Biochemist: A proline sits just short of the target's C-terminus, on a little tail beside a largely helical site. The protein is a putative pterin-4-alpha-carbinolamine dehydratase from the Terrabacteria group, and the binder is a nanobody, numbered sequentially rather than by an antibody scheme.

The target sequence: MALLTPEEIRARLTALPDWHLAADGIRKTYSFPDFRKAINFVNAVADIAEARQHHPEIAIRYNKVTLTSLSHDVGQVTERDLELAEQLEQIPL

The starting nanobody: QVQLQESGGGLVQPGGSLRLSCAASGSISSLVLVGWYRQPPGKQREWVATIFSSGDTNYADSVKGRFAISRDNAKNTVYLQMNDLKPEDTAVYYCNALGKLRTSWGQGTQVTVSS

How do they meet?

Structural biologist: The nanobody's Leu33, Trp47 and Thr50 gather around that proline, Pro92. CDR1 and CDR2 lie along the target's helix from Asn40 to Ile48, while CDR3 reaches its Ala51, Gln87 and Gln90. Every structure and outcome here is a computer prediction of binding, with nothing measured. Each step is compared with the reference, the best design up to that point.

Biochemist: What happens with V32I, L98I, L101N and T103S together?

Structural biologist: The set scores below the starting design. Originally, Val32 in CDR1 rests on the target's Ala44 and Ile48. In CDR3, Leu98 covers the target's Gln90 and Ile91, Leu101 grazes its Arg52 and Gln87, and Thr103 hydrogen-bonds to its Gln90. The variant cannot be placed reliably, and no single mutation can be blamed.

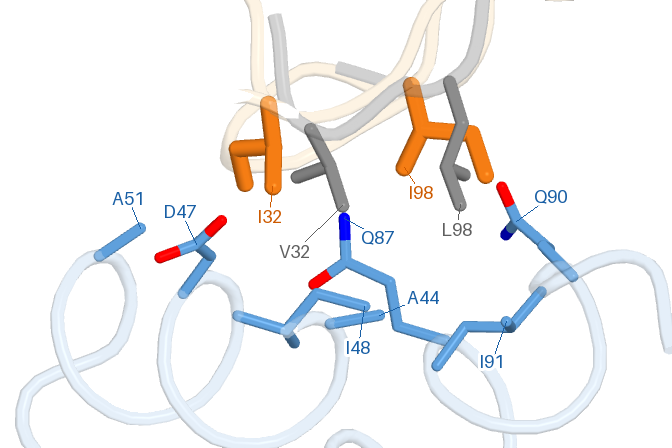
V32I and L98I near the target's Ala44, Ile48, Gln90 and Ile91, with old side chains gray, new ones orange and target residues blue. In every panel, a dashed line is a polar contact in that particular model; the discussion ignores those that don't recur across predictions.

Biochemist: And K100F, in CDR3?

Structural biologist: It is computed to be unfavorable. Lys100 lies against the target's Ala51 and makes a backbone hydrogen bond with its Gln87. With phenylalanine the binding mode becomes uncertain, perhaps because a broad ring fits poorly where a flexible chain can adapt.

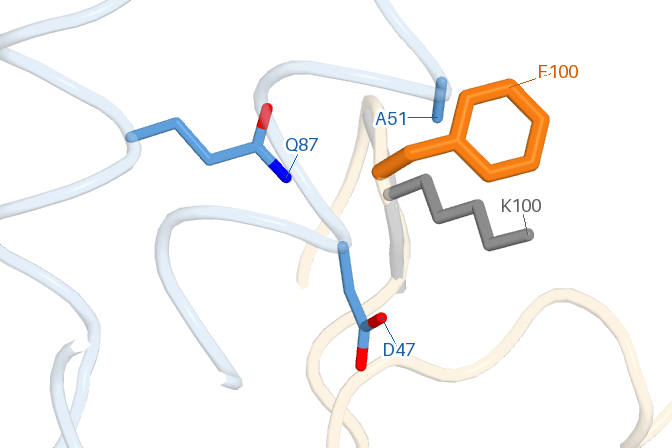
K100F with the target's Asp47, Ala51 and Gln87.

Biochemist: How does V32W fare?

Structural biologist: Tryptophan scores below the reference, with no dependable placement. Valine already touches the target's Ala44 and Ile48, so I infer that this hydrophobic patch leaves little room for an indole.

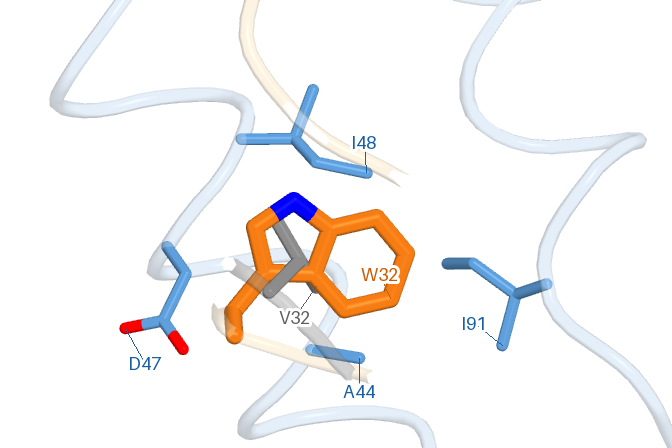
V32W laid onto the earlier design's pose, near the target's Ala44, Asp47, Ile48 and Ile91.

Biochemist: What about S53R, in CDR2?

Structural biologist: That scores above the reference and replaces it. Serine's hydrogen bond to the target's Asp47 becomes a salt bridge, and the nanobody's framework Trp47 gains contact with the target's Leu93. Pairing a positive guanidinium with that carboxylate is the likely benefit.

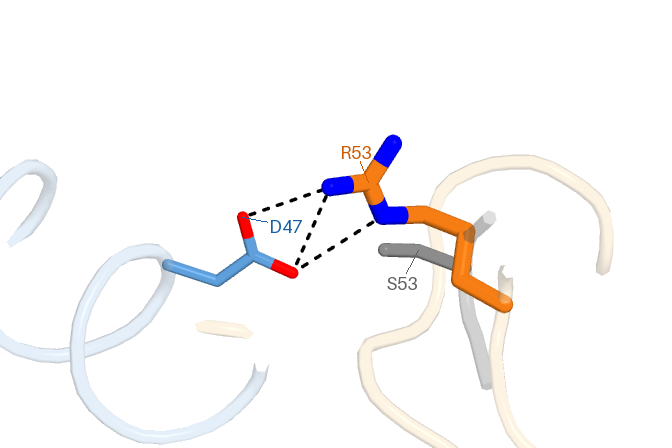
S53R beside the target's Asp47.

Biochemist: With Arg53 in place, what do L33S, F52Y, S54K and D56H do?

Structural biologist: Together they are computed to be strongly unfavorable. In the reference, Leu33 meets the target's Pro92, while Phe52, Ser54 and Asp56 surround its Asn40, the serine loosely and the aspartate with a hydrogen bond. No trustworthy arrangement emerges afterward. Shrinking a hydrophobic side chain or losing an acid could each matter, but the effects are inseparable.

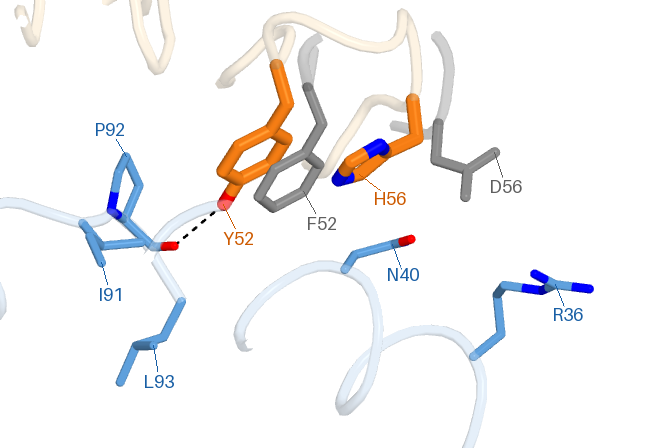
D56H and F52Y with the target's Arg36, Asn40 and Pro92.

Biochemist: What is the result for G99A?

Structural biologist: It scores far below the reference. Gly99, in CDR3, only brushes the target's Gln87, yet with alanine the complex is no longer well defined. So faint a contact doesn't explain this; the added methyl may restrict the loop as it currently stands.

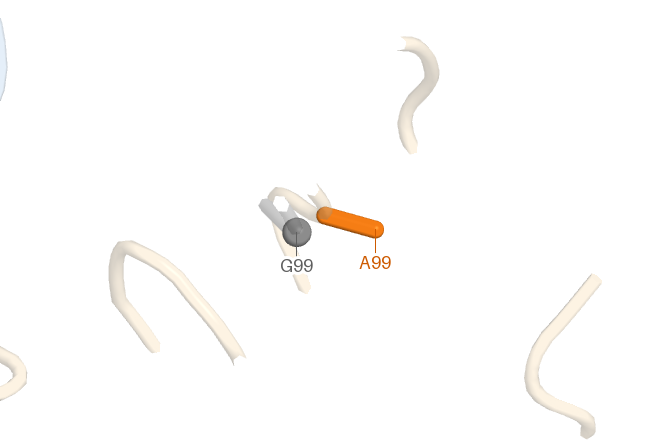
G99A, with no target residue close enough to be drawn.

Biochemist: Take T50Y, D56W, L101Y and T103L as a group.

Structural biologist: The outcome is computed to be very unfavorable. The original residues touch the target across the site: Thr50 at Pro92, Asp56 at Asn40, Leu101 at Ala51 and Arg52, and Thr103 at Gln90. All four grow, and the model cannot settle on a complex. Crowding is plausible, though I can't say where.

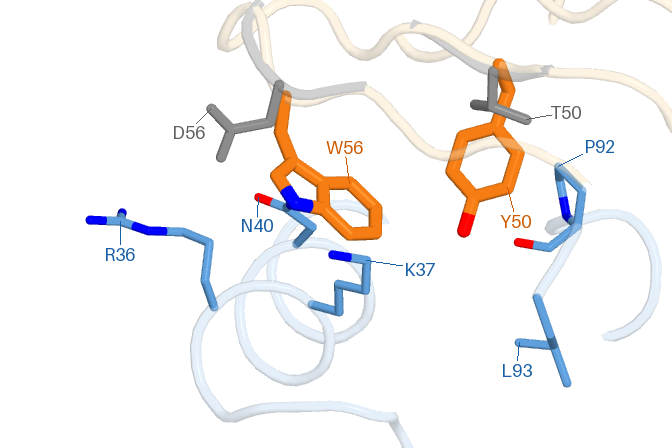
D56W and T50Y laid onto the earlier design's pose, near the target's Arg36, Asn40 and Pro92.

Biochemist: Where does K100P land?

Structural biologist: Above the reference, so it is carried forward. Lysine at this stage touches the target's Asp47 and Ala51, with a backbone hydrogen bond to its Gln87. Proline keeps Ala51, gives up Asp47, and makes its backbone bond with the target's Arg52 instead. Its compact ring may hold CDR3 in a shape that suits the helix.

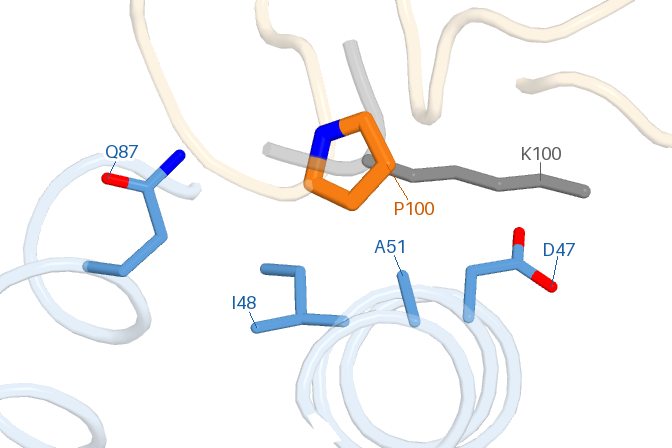
K100P with the target's Asp47, Ile48, Ala51 and Gln87.

Biochemist: And T103H, further along CDR3?

Structural biologist: Histidine scores far below the reference. Like threonine, it leans on the target's Gln90, and it even adds a hydrogen bond there. The contacts don't account for the drop, a reminder that an extra hydrogen bond need not improve a design.

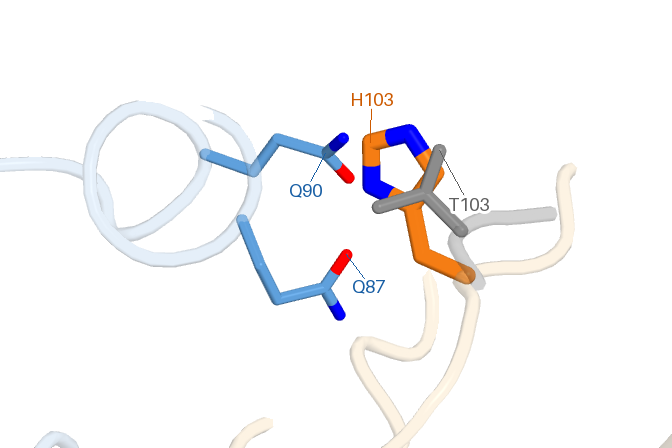
T103H near the target's Gln87 and Gln90.

Biochemist: Suppose the new proline changes, with P100N?

Structural biologist: That is computed to be highly unfavorable. Asparagine still touches the target's Ala51, but its backbone bond goes to Gln87 rather than Arg52. The nanobody's Leu101 also leaves Arg52 and takes over Gly99's backbone bond to Gln87. This reshuffling suggests that proline was organizing its neighbors.

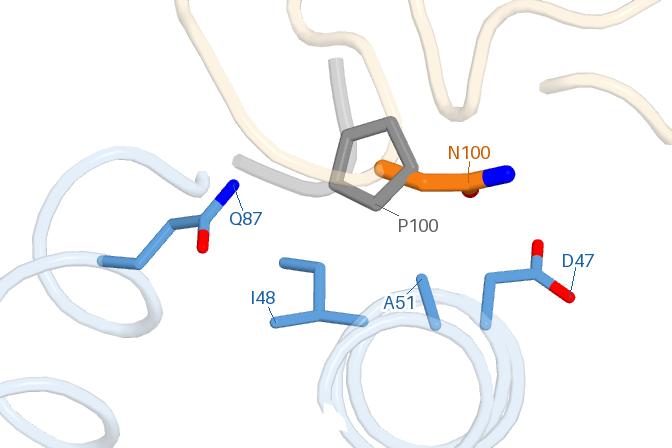
P100N with the target's Asp47, Ala51 and Gln87.

Biochemist: What does L33Y do in CDR1?

Structural biologist: It scores well below the reference, by a large margin. Leucine provides a nonpolar surface for the target's Pro92, whereas the tyrosine variant has no clear docking position. Aromatic rings often pair well with proline, but this spot may be too confined.

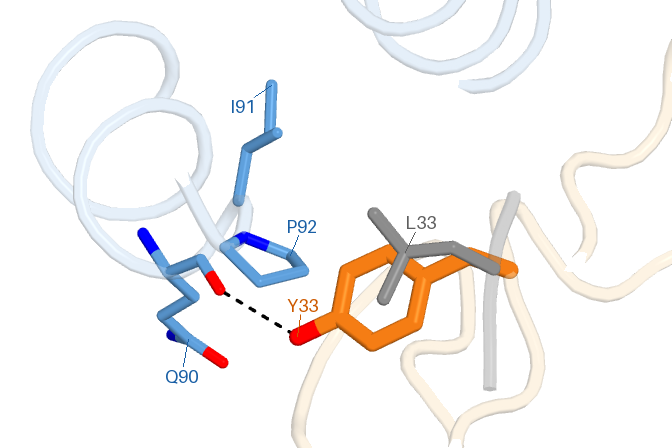
L33Y beside the target's Gln90, Ile91 and Pro92.

Biochemist: How about L101F?

Structural biologist: Phenylalanine is computed to be strongly favorable, and this design becomes the reference. Leucine reaches only the target's Arg52, while the ring spans both Ala51 and Arg52. The nanobody's Arg102 also gains a backbone hydrogen bond to the target's Gln87. A flat face probably suits alanine's methyl and arginine's long side chain. Tyrosine here came with three other mutations, so it never had a separate test.

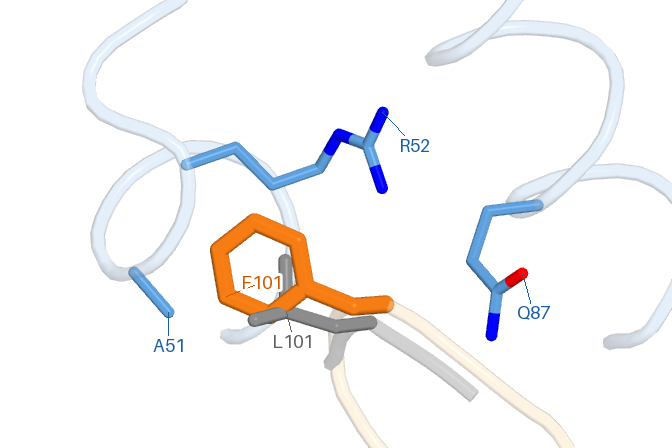
L101F with the target's Ala51, Arg52 and Gln87.

Biochemist: Back in CDR2, what comes of N58D?

Structural biologist: It scores about level with the reference, so Asn58 stays. Simple contact with the target's Lys37 turns into a salt bridge. Possibly the cost of stripping water from the two charges offsets their attraction.

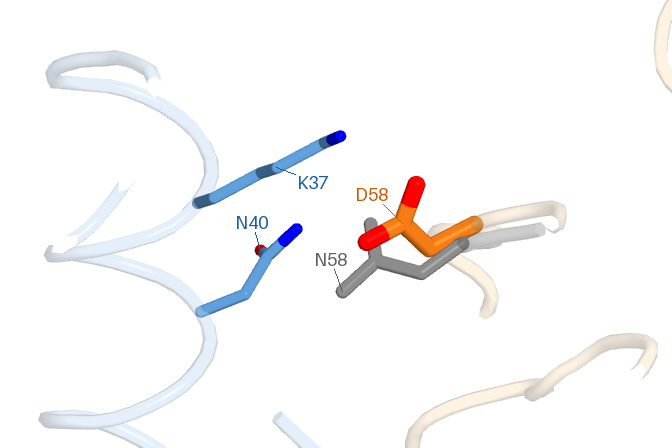
N58D near the target's Lys37 and Asn40.

Biochemist: And S54N?

Structural biologist: That is computed to be roughly neutral and is not adopted at this step. Serine has no persistent partner, and asparagine only skims the target's Asn43, while the nanobody's Thr103 picks up contact with the target's Gln90. Position 54 seems peripheral.

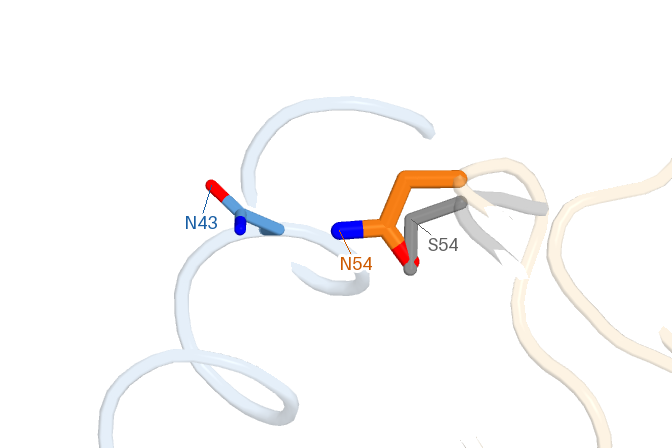
S54N beside the target's Asn43.

Biochemist: What happens when F52L, R53K, N58R and R102Q are combined?

Structural biologist: The combination scores far below the reference, and the nanobody docks differently. Its residue 52 moves from the target's Asn40 and Ala44 to Pro92, and Lys53 fails to keep the Asp47 salt bridge. Its residue 58 leaves the target's Lys37, lying against Gln90 and Pro92 and hydrogen-bonding to the backbone of Glu89 and Ile91. Its Gln102 loses the bond to Gln87 and just grazes Ala51. The new contacts apparently don't replace the old, though no mutation is isolated.

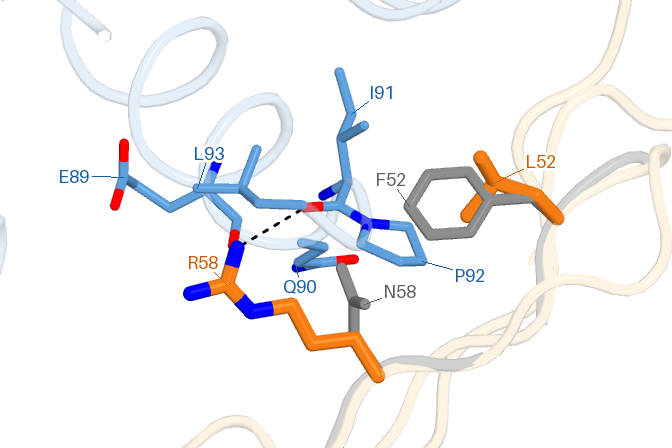
N58R and F52L, with the old binder laid onto the new pose, near the target's Glu89, Gln90, Ile91 and Pro92.

Biochemist: How does P100D compare?

Structural biologist: Aspartate is computed to be very unfavorable. Contact with the target's Ala51 survives, but the backbone bond to its Arg52 disappears, as does the one from the nanobody's Arg102 to Gln87. Added contacts, Arg53 on the target's Asp47 and Thr103 on its Gln90, don't compensate. Again I suspect the loop misses proline's constraint, and an acid near Asp47 may add repulsion.

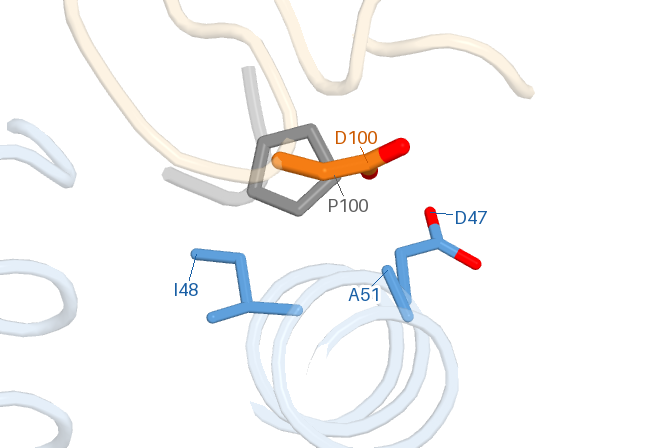
P100D with the target's Asp47, Ile48 and Ala51.

Biochemist: And S54N, D56E, G99A and R102T together?

Structural biologist: They score above the reference, and all four are kept. Glu56 retains aspartate's contact with the target's Asn40 and, being longer, reaches a salt bridge with its Arg36. Asn54 lightly touches the target's Asn43, while Ala99 and Thr102 preserve the backbone bonds to its Gln87. The nanobody's Asn58 gains a hydrogen bond to Asn40, and its Leu98 gains contact with Gln87.

The salt bridge is an appealing explanation, but it isn't tested alone. Notice that G99A, so costly earlier, is tolerated here, perhaps because the loop now contains Pro100, Phe101 and Thr102.

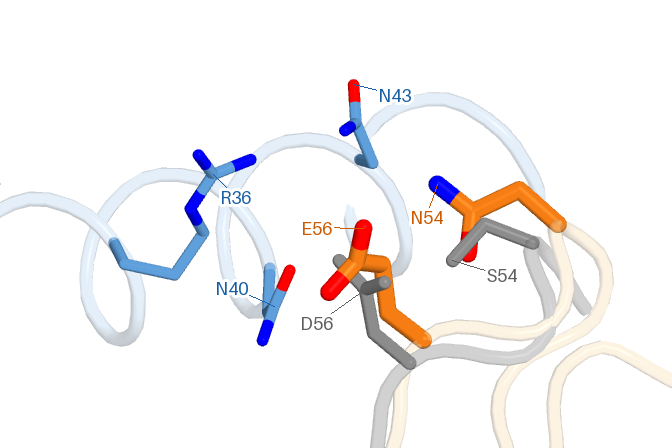
D56E and S54N with the target's Arg36, Asn40 and Asn43.

Biochemist: Which design comes out best overall?

Structural biologist: That last one. It scores far above the start, has a confidently predicted interface, and carries S53R, S54N, D56E, G99A, K100P, L101F and R102T.

Its sequence: QVQLQESGGGLVQPGGSLRLSCAASGSISSLVLVGWYRQPPGKQREWVATIFRNGETNYADSVKGRFAISRDNAKNTVYLQMNDLKPEDTAVYYCNALAPFTTSWGQGTQVTVSS

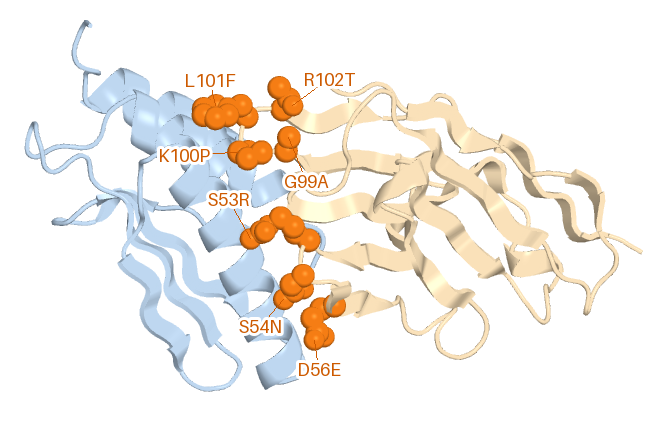
The whole final complex, with the target pale blue, the nanobody pale orange and side chains that differ from the start as orange spheres.

Biochemist: So what does this target want from a binder?

Structural biologist: The predictions favor modestly sized hydrophobic side chains at the center: the nanobody's Val32 against the target's Ala44 and Ile48, and Leu33 and Leu98 against its Ile91 and Pro92 tail. The nanobody's Trp47 and Thr50 complete the cover of Pro92, and Phe52 lies over the target's Asn40 and Ala44.

In CDR2 they favor arginine at 53 for the target's Asp47 and, less certainly, glutamate at 56 for its Arg36. In CDR3 they favor proline at 100 and phenylalanine at 101 against the target's Ala51 and Arg52, with backbone hydrogen bonds from 99 and 102 to its Gln87.

They argue against large aromatics at the nanobody's 32 and 33, histidine at 103, and phenylalanine, asparagine or aspartate at 100. Extra polar contacts are not enough in themselves, as the salt bridge from Asp58 shows, and alanine at 99 is supported only in the company of the later mutations.